Q: How can an antibody grip a surface that mixes aromatic rings, charges of both signs and stretches of polar backbone? The target is a Peptidase M28 domain-containing protein, and the binder is an antibody Fv.

Target sequence: MTKTFGTALNCIDGRTQIPVTKWLKRHFGVDYVDLITEPGMDRVLSQATYIELDRIRKNAVISIEAHHSKVIVVVGHYDCAANPVSDEQHFKDIQASVQTVRSWCLPVVVVGLWVDQFSDVYVIC

Starting design: VH: QVQLQESGPGLVKPSQTLSLTCSFSGFQSSTSSDLVGWIRQPSGKGLEWLAHILSDPLIRYNPSLKSRLTISKDTSKNQVSLKITSVTAADTAVYFCARVDKEVMVLYSWGQGTLVTVSS VL: DIQMTQSTSSLSASVGDRVTITCRASQSNQYLRNWYQQKPGKAVKLLIYWVGNLASGVPSRFSGSGSGTDYTLTISSLQQEDFATYFCQQNYGLPLTFGQGTKLEIK

A: It must cover nonpolar patches while giving buried polar groups partners. Every structure and binding effect here is computed, not measured. H: and L: mark heavy- and light-chain residues, numbered sequentially along each chain; unprefixed residues are the target's. Each candidate is built on, and compared with, the baseline, the best design so far.

Q: How does H:Ser32 to Arg fare against the starting baseline?

A: About equally in the prediction, so the baseline stays. Neither residue makes steady contact from this CDR-H1 position, and H:Leu58 slips off Ile124.

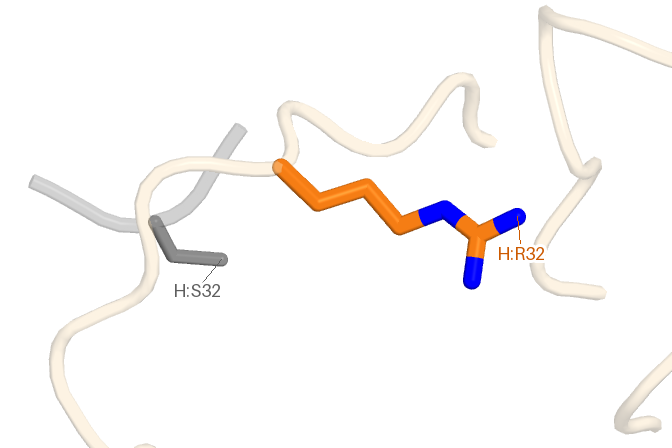
H:Ser32 to Arg, with the old binder overlaid on the new pose; close-ups show old side chains gray, new ones orange and target residues blue, though none is near here. In every panel, a dashed line is a polar contact in that particular model; the text goes by what most predictions agree on, which may be fewer bonds.

Q: Claim: the L:Gly93 to Ile candidate and the baseline bind about equally. True or false?

A: True, as modelled, so glycine stays. It has no stable contact in CDR-L3, and isoleucine only grazes Arg102, while H:Leu58 leaves Tyr122.

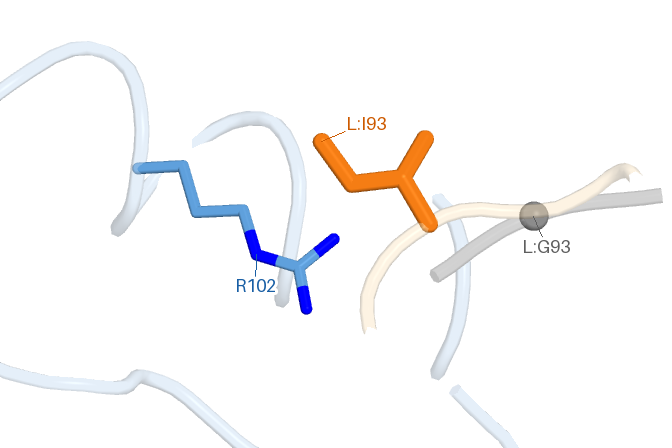
L:Gly93 to Ile, with target Arg102.

Q: Would you keep or drop a candidate combining H:Ser32 to Arg, L:Gln30 to Ser and L:Leu94 to Phe?

A: Keep all three; predicted binding improves. H:Arg32 now lies against Phe118 and forms a salt bridge with Asp120. L:Phe94 rests on Gln95, which leucine only brushes, and neither residue at L:30 has a steady partner. H:Leu58 loses Ile124. No single substitution earns the credit, especially as the arginine alone makes little difference.

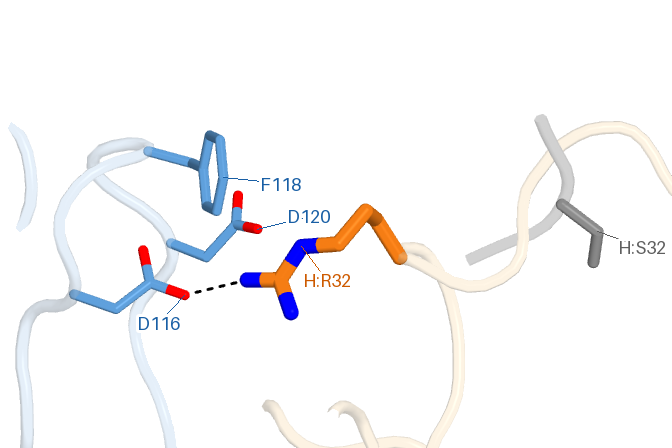
H:Ser32 to Arg, with target Asp116, Phe118 and Asp120, the old binder overlaid on the new pose.

Q: Is H:Val104 to Thr likely to gain or lose affinity?

A: It is predicted to gain, and becomes the baseline. Both side chains sit against His27 from CDR-H3; neighboring H:Glu103 now packs there too, while L:Phe94 leaves Gln95. Threonine keeps valine's shape but brings a hydroxyl, which may suit histidine's polar ring.

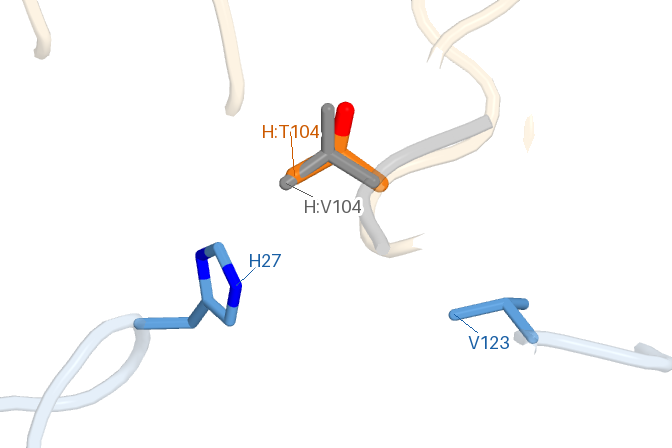
H:Val104 to Thr, with target His27 and Val123.

Q: How does H:Arg60 to Leu fare?

A: Worse, by prediction. This CDR-H2 arginine hydrogen-bonds to the Ile124 backbone. Leucine cannot, and leans on Phe91 instead, while H:Thr104 loses His27. The new packing, here and elsewhere, apparently fails to repay those losses.

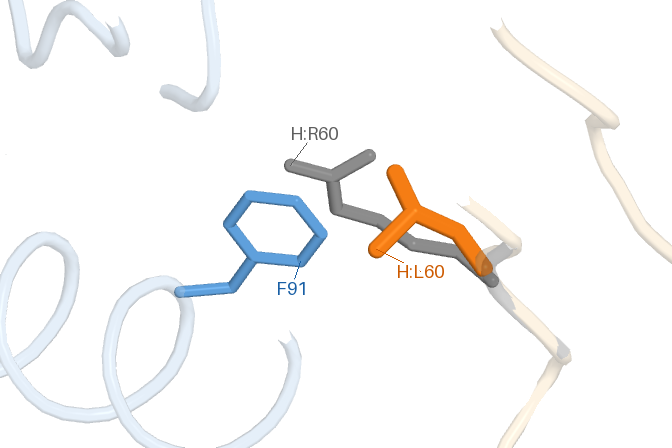
H:Arg60 to Leu, with target Phe91, the old binder overlaid on the new pose.

Q: True or false: H:Thr104 to Tyr leaves binding about the same?

A: False; computed binding is far worse. Tyrosine still touches His27 and even hydrogen-bonds to it, but the binder shifts. Contacts with Gln95 appear as L:Trp50 loses His27 and L:Tyr92 loses Val109. The ring is probably too bulky for a spot that accepts valine and threonine.

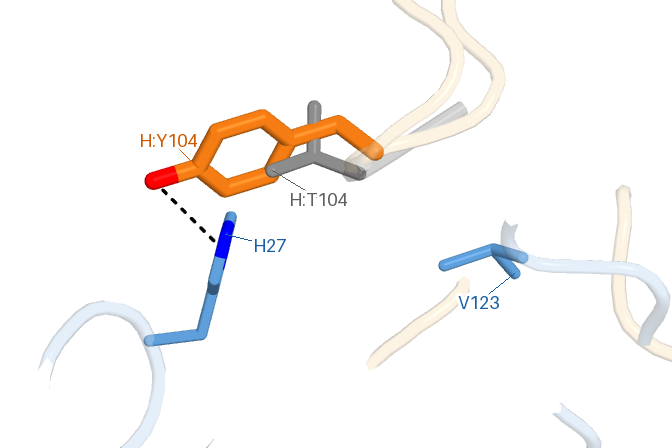
H:Thr104 to Tyr, with target His27 and Val123.

Q: Keep or drop H:Glu103 to Tyr?

A: Drop it; predicted binding suffers badly. Glutamate forms a salt bridge with Arg26, hydrogen-bonds to His27 and, through its backbone, to Trp23, and lies against both rings. The candidate has no reliable placement, so its contacts are unknown, but losing the charge pair is a plausible cause.

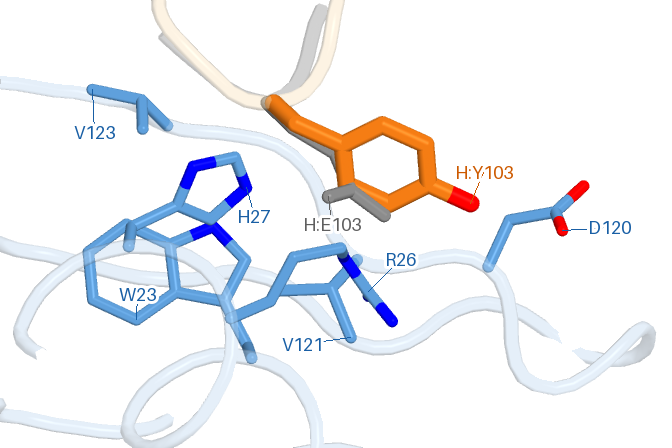
H:Glu103 to Tyr, overlaid on the earlier pose, with target Trp23, Arg26 and His27.

Q: Assess L:Gly93 to Ile on the present baseline: gain or loss?

A: A large predicted gain, and it is carried forward. Neither residue holds a target contact, but in CDR-L1, L:Tyr31 now meets Val108 and hydrogen-bonds to its backbone, and L:Leu32 reaches Val109. Replacing flexible glycine may reposition the neighboring loop. The same substitution is neutral in the starting design, so context matters.

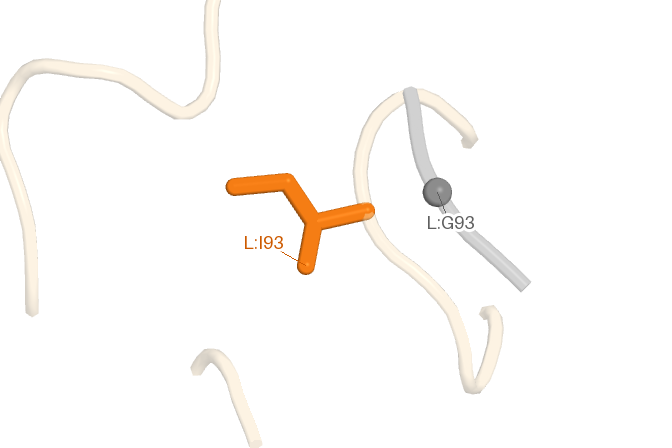
L:Gly93 to Ile, with no target residue close enough to draw.

Q: How does H:Lys102 to Pro compare with the baseline?

A: It is modelled as far worse. Proline retains the Tyr122 contact and the backbone hydrogen bond with Val123, but loses lysine's packing against Asp120. That hardly explains so large a drop; proline may also strain CDR-H3.

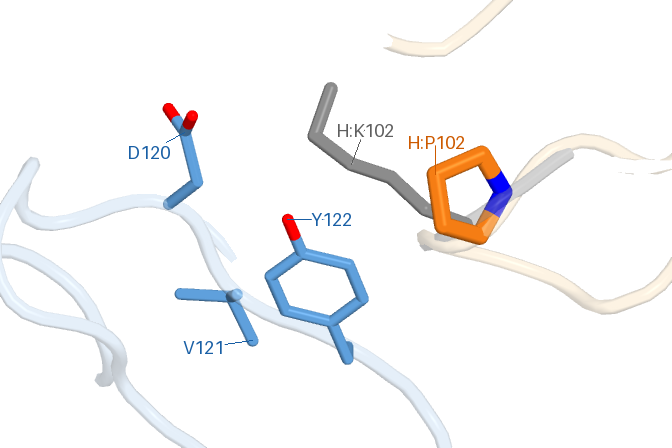
H:Lys102 to Pro, with target Asp120, Val121 and Tyr122.

Q: Claim: L:Tyr49 to Gln makes little difference. True or false?

A: False; expected binding is much weaker. This framework tyrosine both presses on His27 and hydrogen-bonds to it, whereas glutamine makes no lasting contact. The L:Tyr31 bond to Val108 and the L:Leu32 contact with Val109 also disappear.

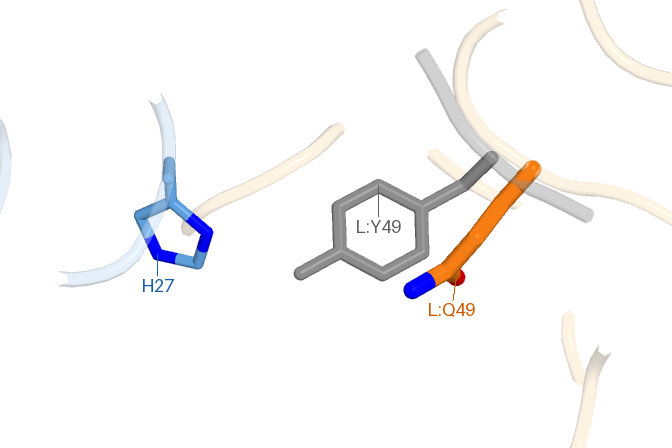
L:Tyr49 to Gln, with target His27.

Q: Would you keep L:Tyr49 to Arg?

A: Drop it; modelled binding suffers. Arginine preserves a hydrogen bond to His27 but not the packing. Its loss is smaller than glutamine's, suggesting that tyrosine's ring and hydroxyl both contribute.

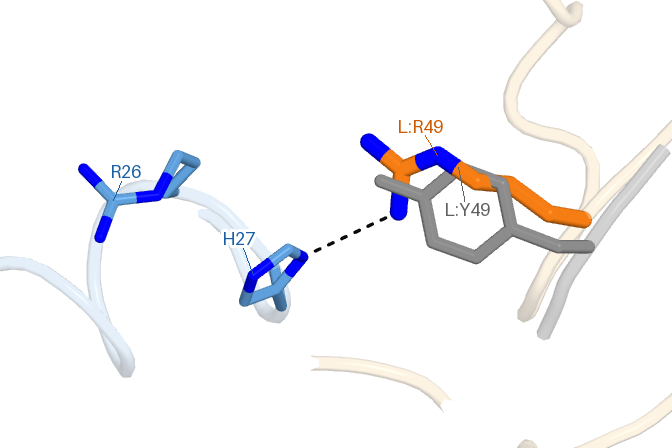
L:Tyr49 to Arg, with target Arg26 and His27.

Q: Is affinity likely to rise or fall with H:Glu103 to Arg, L:Leu32 to Asn and L:Tyr92 to Leu together?

A: It is predicted to fall steeply, and no trustworthy pose emerges. In the baseline, H:Glu103 pairs with Arg26, L:Leu32 covers Phe28 and Val109, and L:Tyr92 lies on Arg102 and Val109, hydrogen-bonding to Arg102 and the Val110 backbone. Charge repulsion, reduced nonpolar contact and missing hydrogen bonds could all contribute, but cannot be separated.

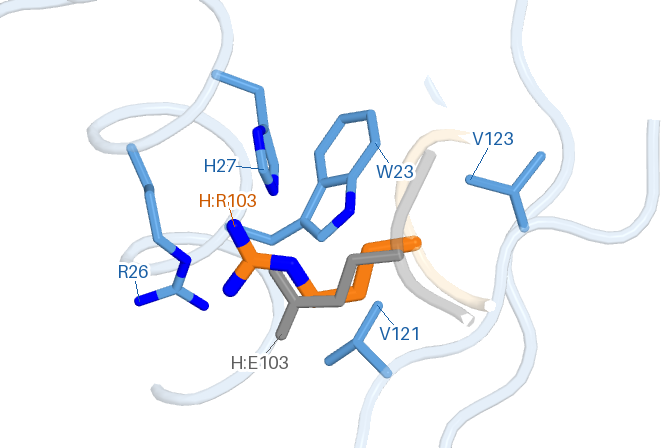
H:Glu103 to Arg, overlaid on the earlier pose, with target Trp23, Arg26 and His27.

Q: Briefly, how does H:Leu58 to Arg fare?

A: Worse, as computed. Leucine in CDR-H2 spans Phe91 and Ile124; arginine keeps only Phe91, and H:Glu103 stops packing against His27. A charge probably suits this nonpolar patch poorly, even though H:Lys102 gains a salt bridge with Asp120.

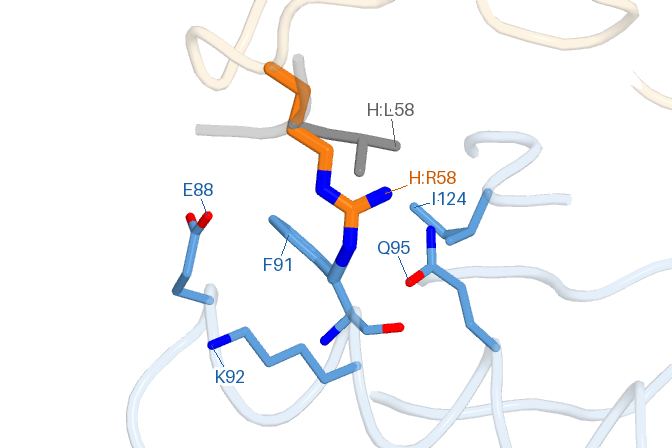
H:Leu58 to Arg, with target residues including Phe91 and Ile124.

Q: True or false: L:Tyr31 to Phe binds about as well as the baseline?

A: False; it is predicted to bind worse. The ring still rests on Val108 and Val109, but without the hydroxyl the bond to the Val108 backbone goes. L:Tyr49 also lets go of His27, so the cost may be partly indirect.

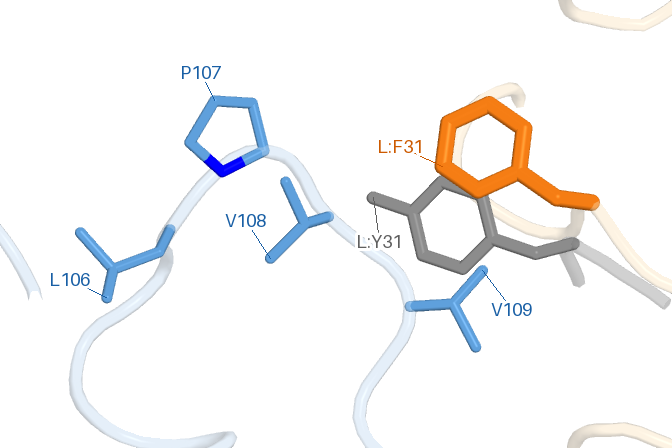
L:Tyr31 to Phe, with target Leu106, Pro107, Val108 and Val109.

Q: Keep or drop the combination of H:Lys102 to Pro, L:Tyr31 to Phe and L:Tyr92 to Glu?

A: Drop it; computed binding suffers greatly. H:Pro102 loses Asp120, L:Phe31 trades Val108 and Val109 for Phe28, and L:Glu92 keeps Val109 but gives up Arg102 and Val110. The first two are each unfavorable alone, so glutamate's share is unclear.

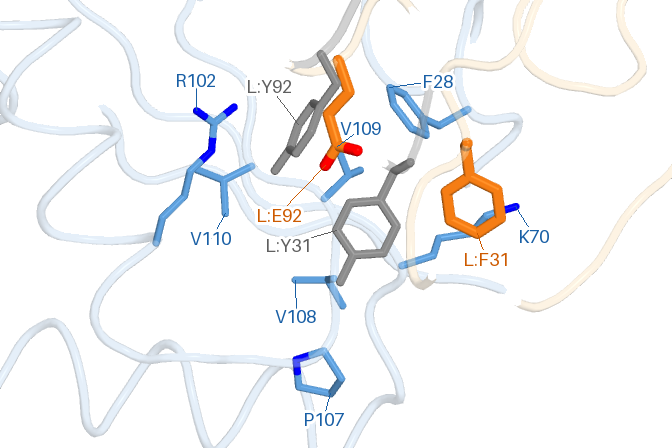
L:Tyr92 to Glu and L:Tyr31 to Phe, with target residues including Phe28, Arg102 and Val109.

Q: Is H:Glu103 to Phe likely to gain or lose affinity?

A: A large loss is predicted, with no dependable pose. Phenylalanine cannot replace the carboxylate's bonds to Arg26 and His27. Together with the tyrosine candidate, this suggests that the site needs polar pairing more than another ring.

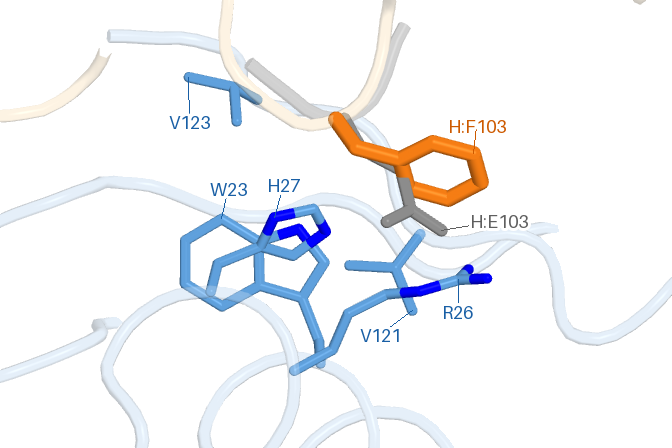
H:Glu103 to Phe, overlaid on the earlier pose, with target Trp23, Arg26 and His27.

Q: How does H:Ser55 to Val fare?

A: Better in the prediction, so it is kept. Serine in CDR-H2 touches Tyr122; valine also reaches Phe91, plausibly because its nonpolar branches suit these rings. H:Leu35 now meets Tyr122, and H:Arg32 gains packing on Phe118 and a hydrogen bond from its backbone to Tyr122.

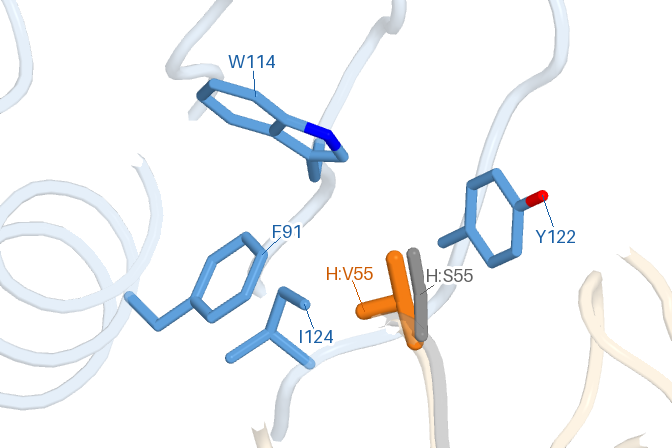
H:Ser55 to Val, with target Phe91, Trp114, Tyr122 and Ile124.

Q: Which design is best overall?

A: The one carrying H:Ser32 to Arg, H:Ser55 to Val, H:Val104 to Thr, L:Gln30 to Ser, L:Gly93 to Ile and L:Leu94 to Phe. It is predicted to bind far better than the start, with a confidently modelled interface.

Final design: VH: QVQLQESGPGLVKPSQTLSLTCSFSGFQSSTRSDLVGWIRQPSGKGLEWLAHILVDPLIRYNPSLKSRLTISKDTSKNQVSLKITSVTAADTAVYFCARVDKETMVLYSWGQGTLVTVSS VL: DIQMTQSTSSLSASVGDRVTITCRASQSNSYLRNWYQQKPGKAVKLLIYWVGNLASGVPSRFSGSGSGTDYTLTISSLQQEDFATYFCQQNYIFPLTFGQGTKLEIK

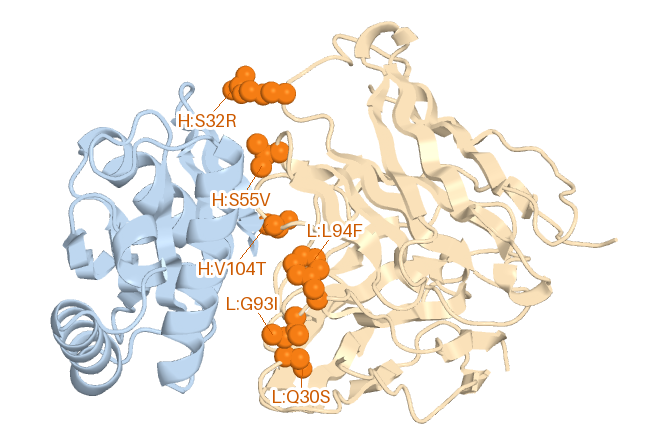
The whole final complex, with the target pale blue, the binder pale orange and side chains that differ from the start as orange spheres.

Q: What does this target want from a binder?

A: Around Trp23, Arg26 and His27, the predictions favor acidic H:Glu103, small polar H:Thr104 and the ring and hydroxyl of L:Tyr49, with L:Trp50 alongside. Over Phe91, Tyr122 and Ile124 they favor nonpolar H:Val55 and H:Leu58, with H:Arg60 bonding to the backbone. Basic H:Arg32 and H:Lys102 face Asp120, and L:Tyr31, L:Leu32 and L:Tyr92 cover the region around Val109. Tyrosine is preferred to phenylalanine at L:31, although its hydrogen bond is absent from the final model, and L:Ile93 seems to help indirectly, depending on the other substitutions.

The predictions disfavor aromatics at H:103, bulk at H:104, proline at H:102, arginine at H:58, leucine at H:60 and losing the ring at L:49.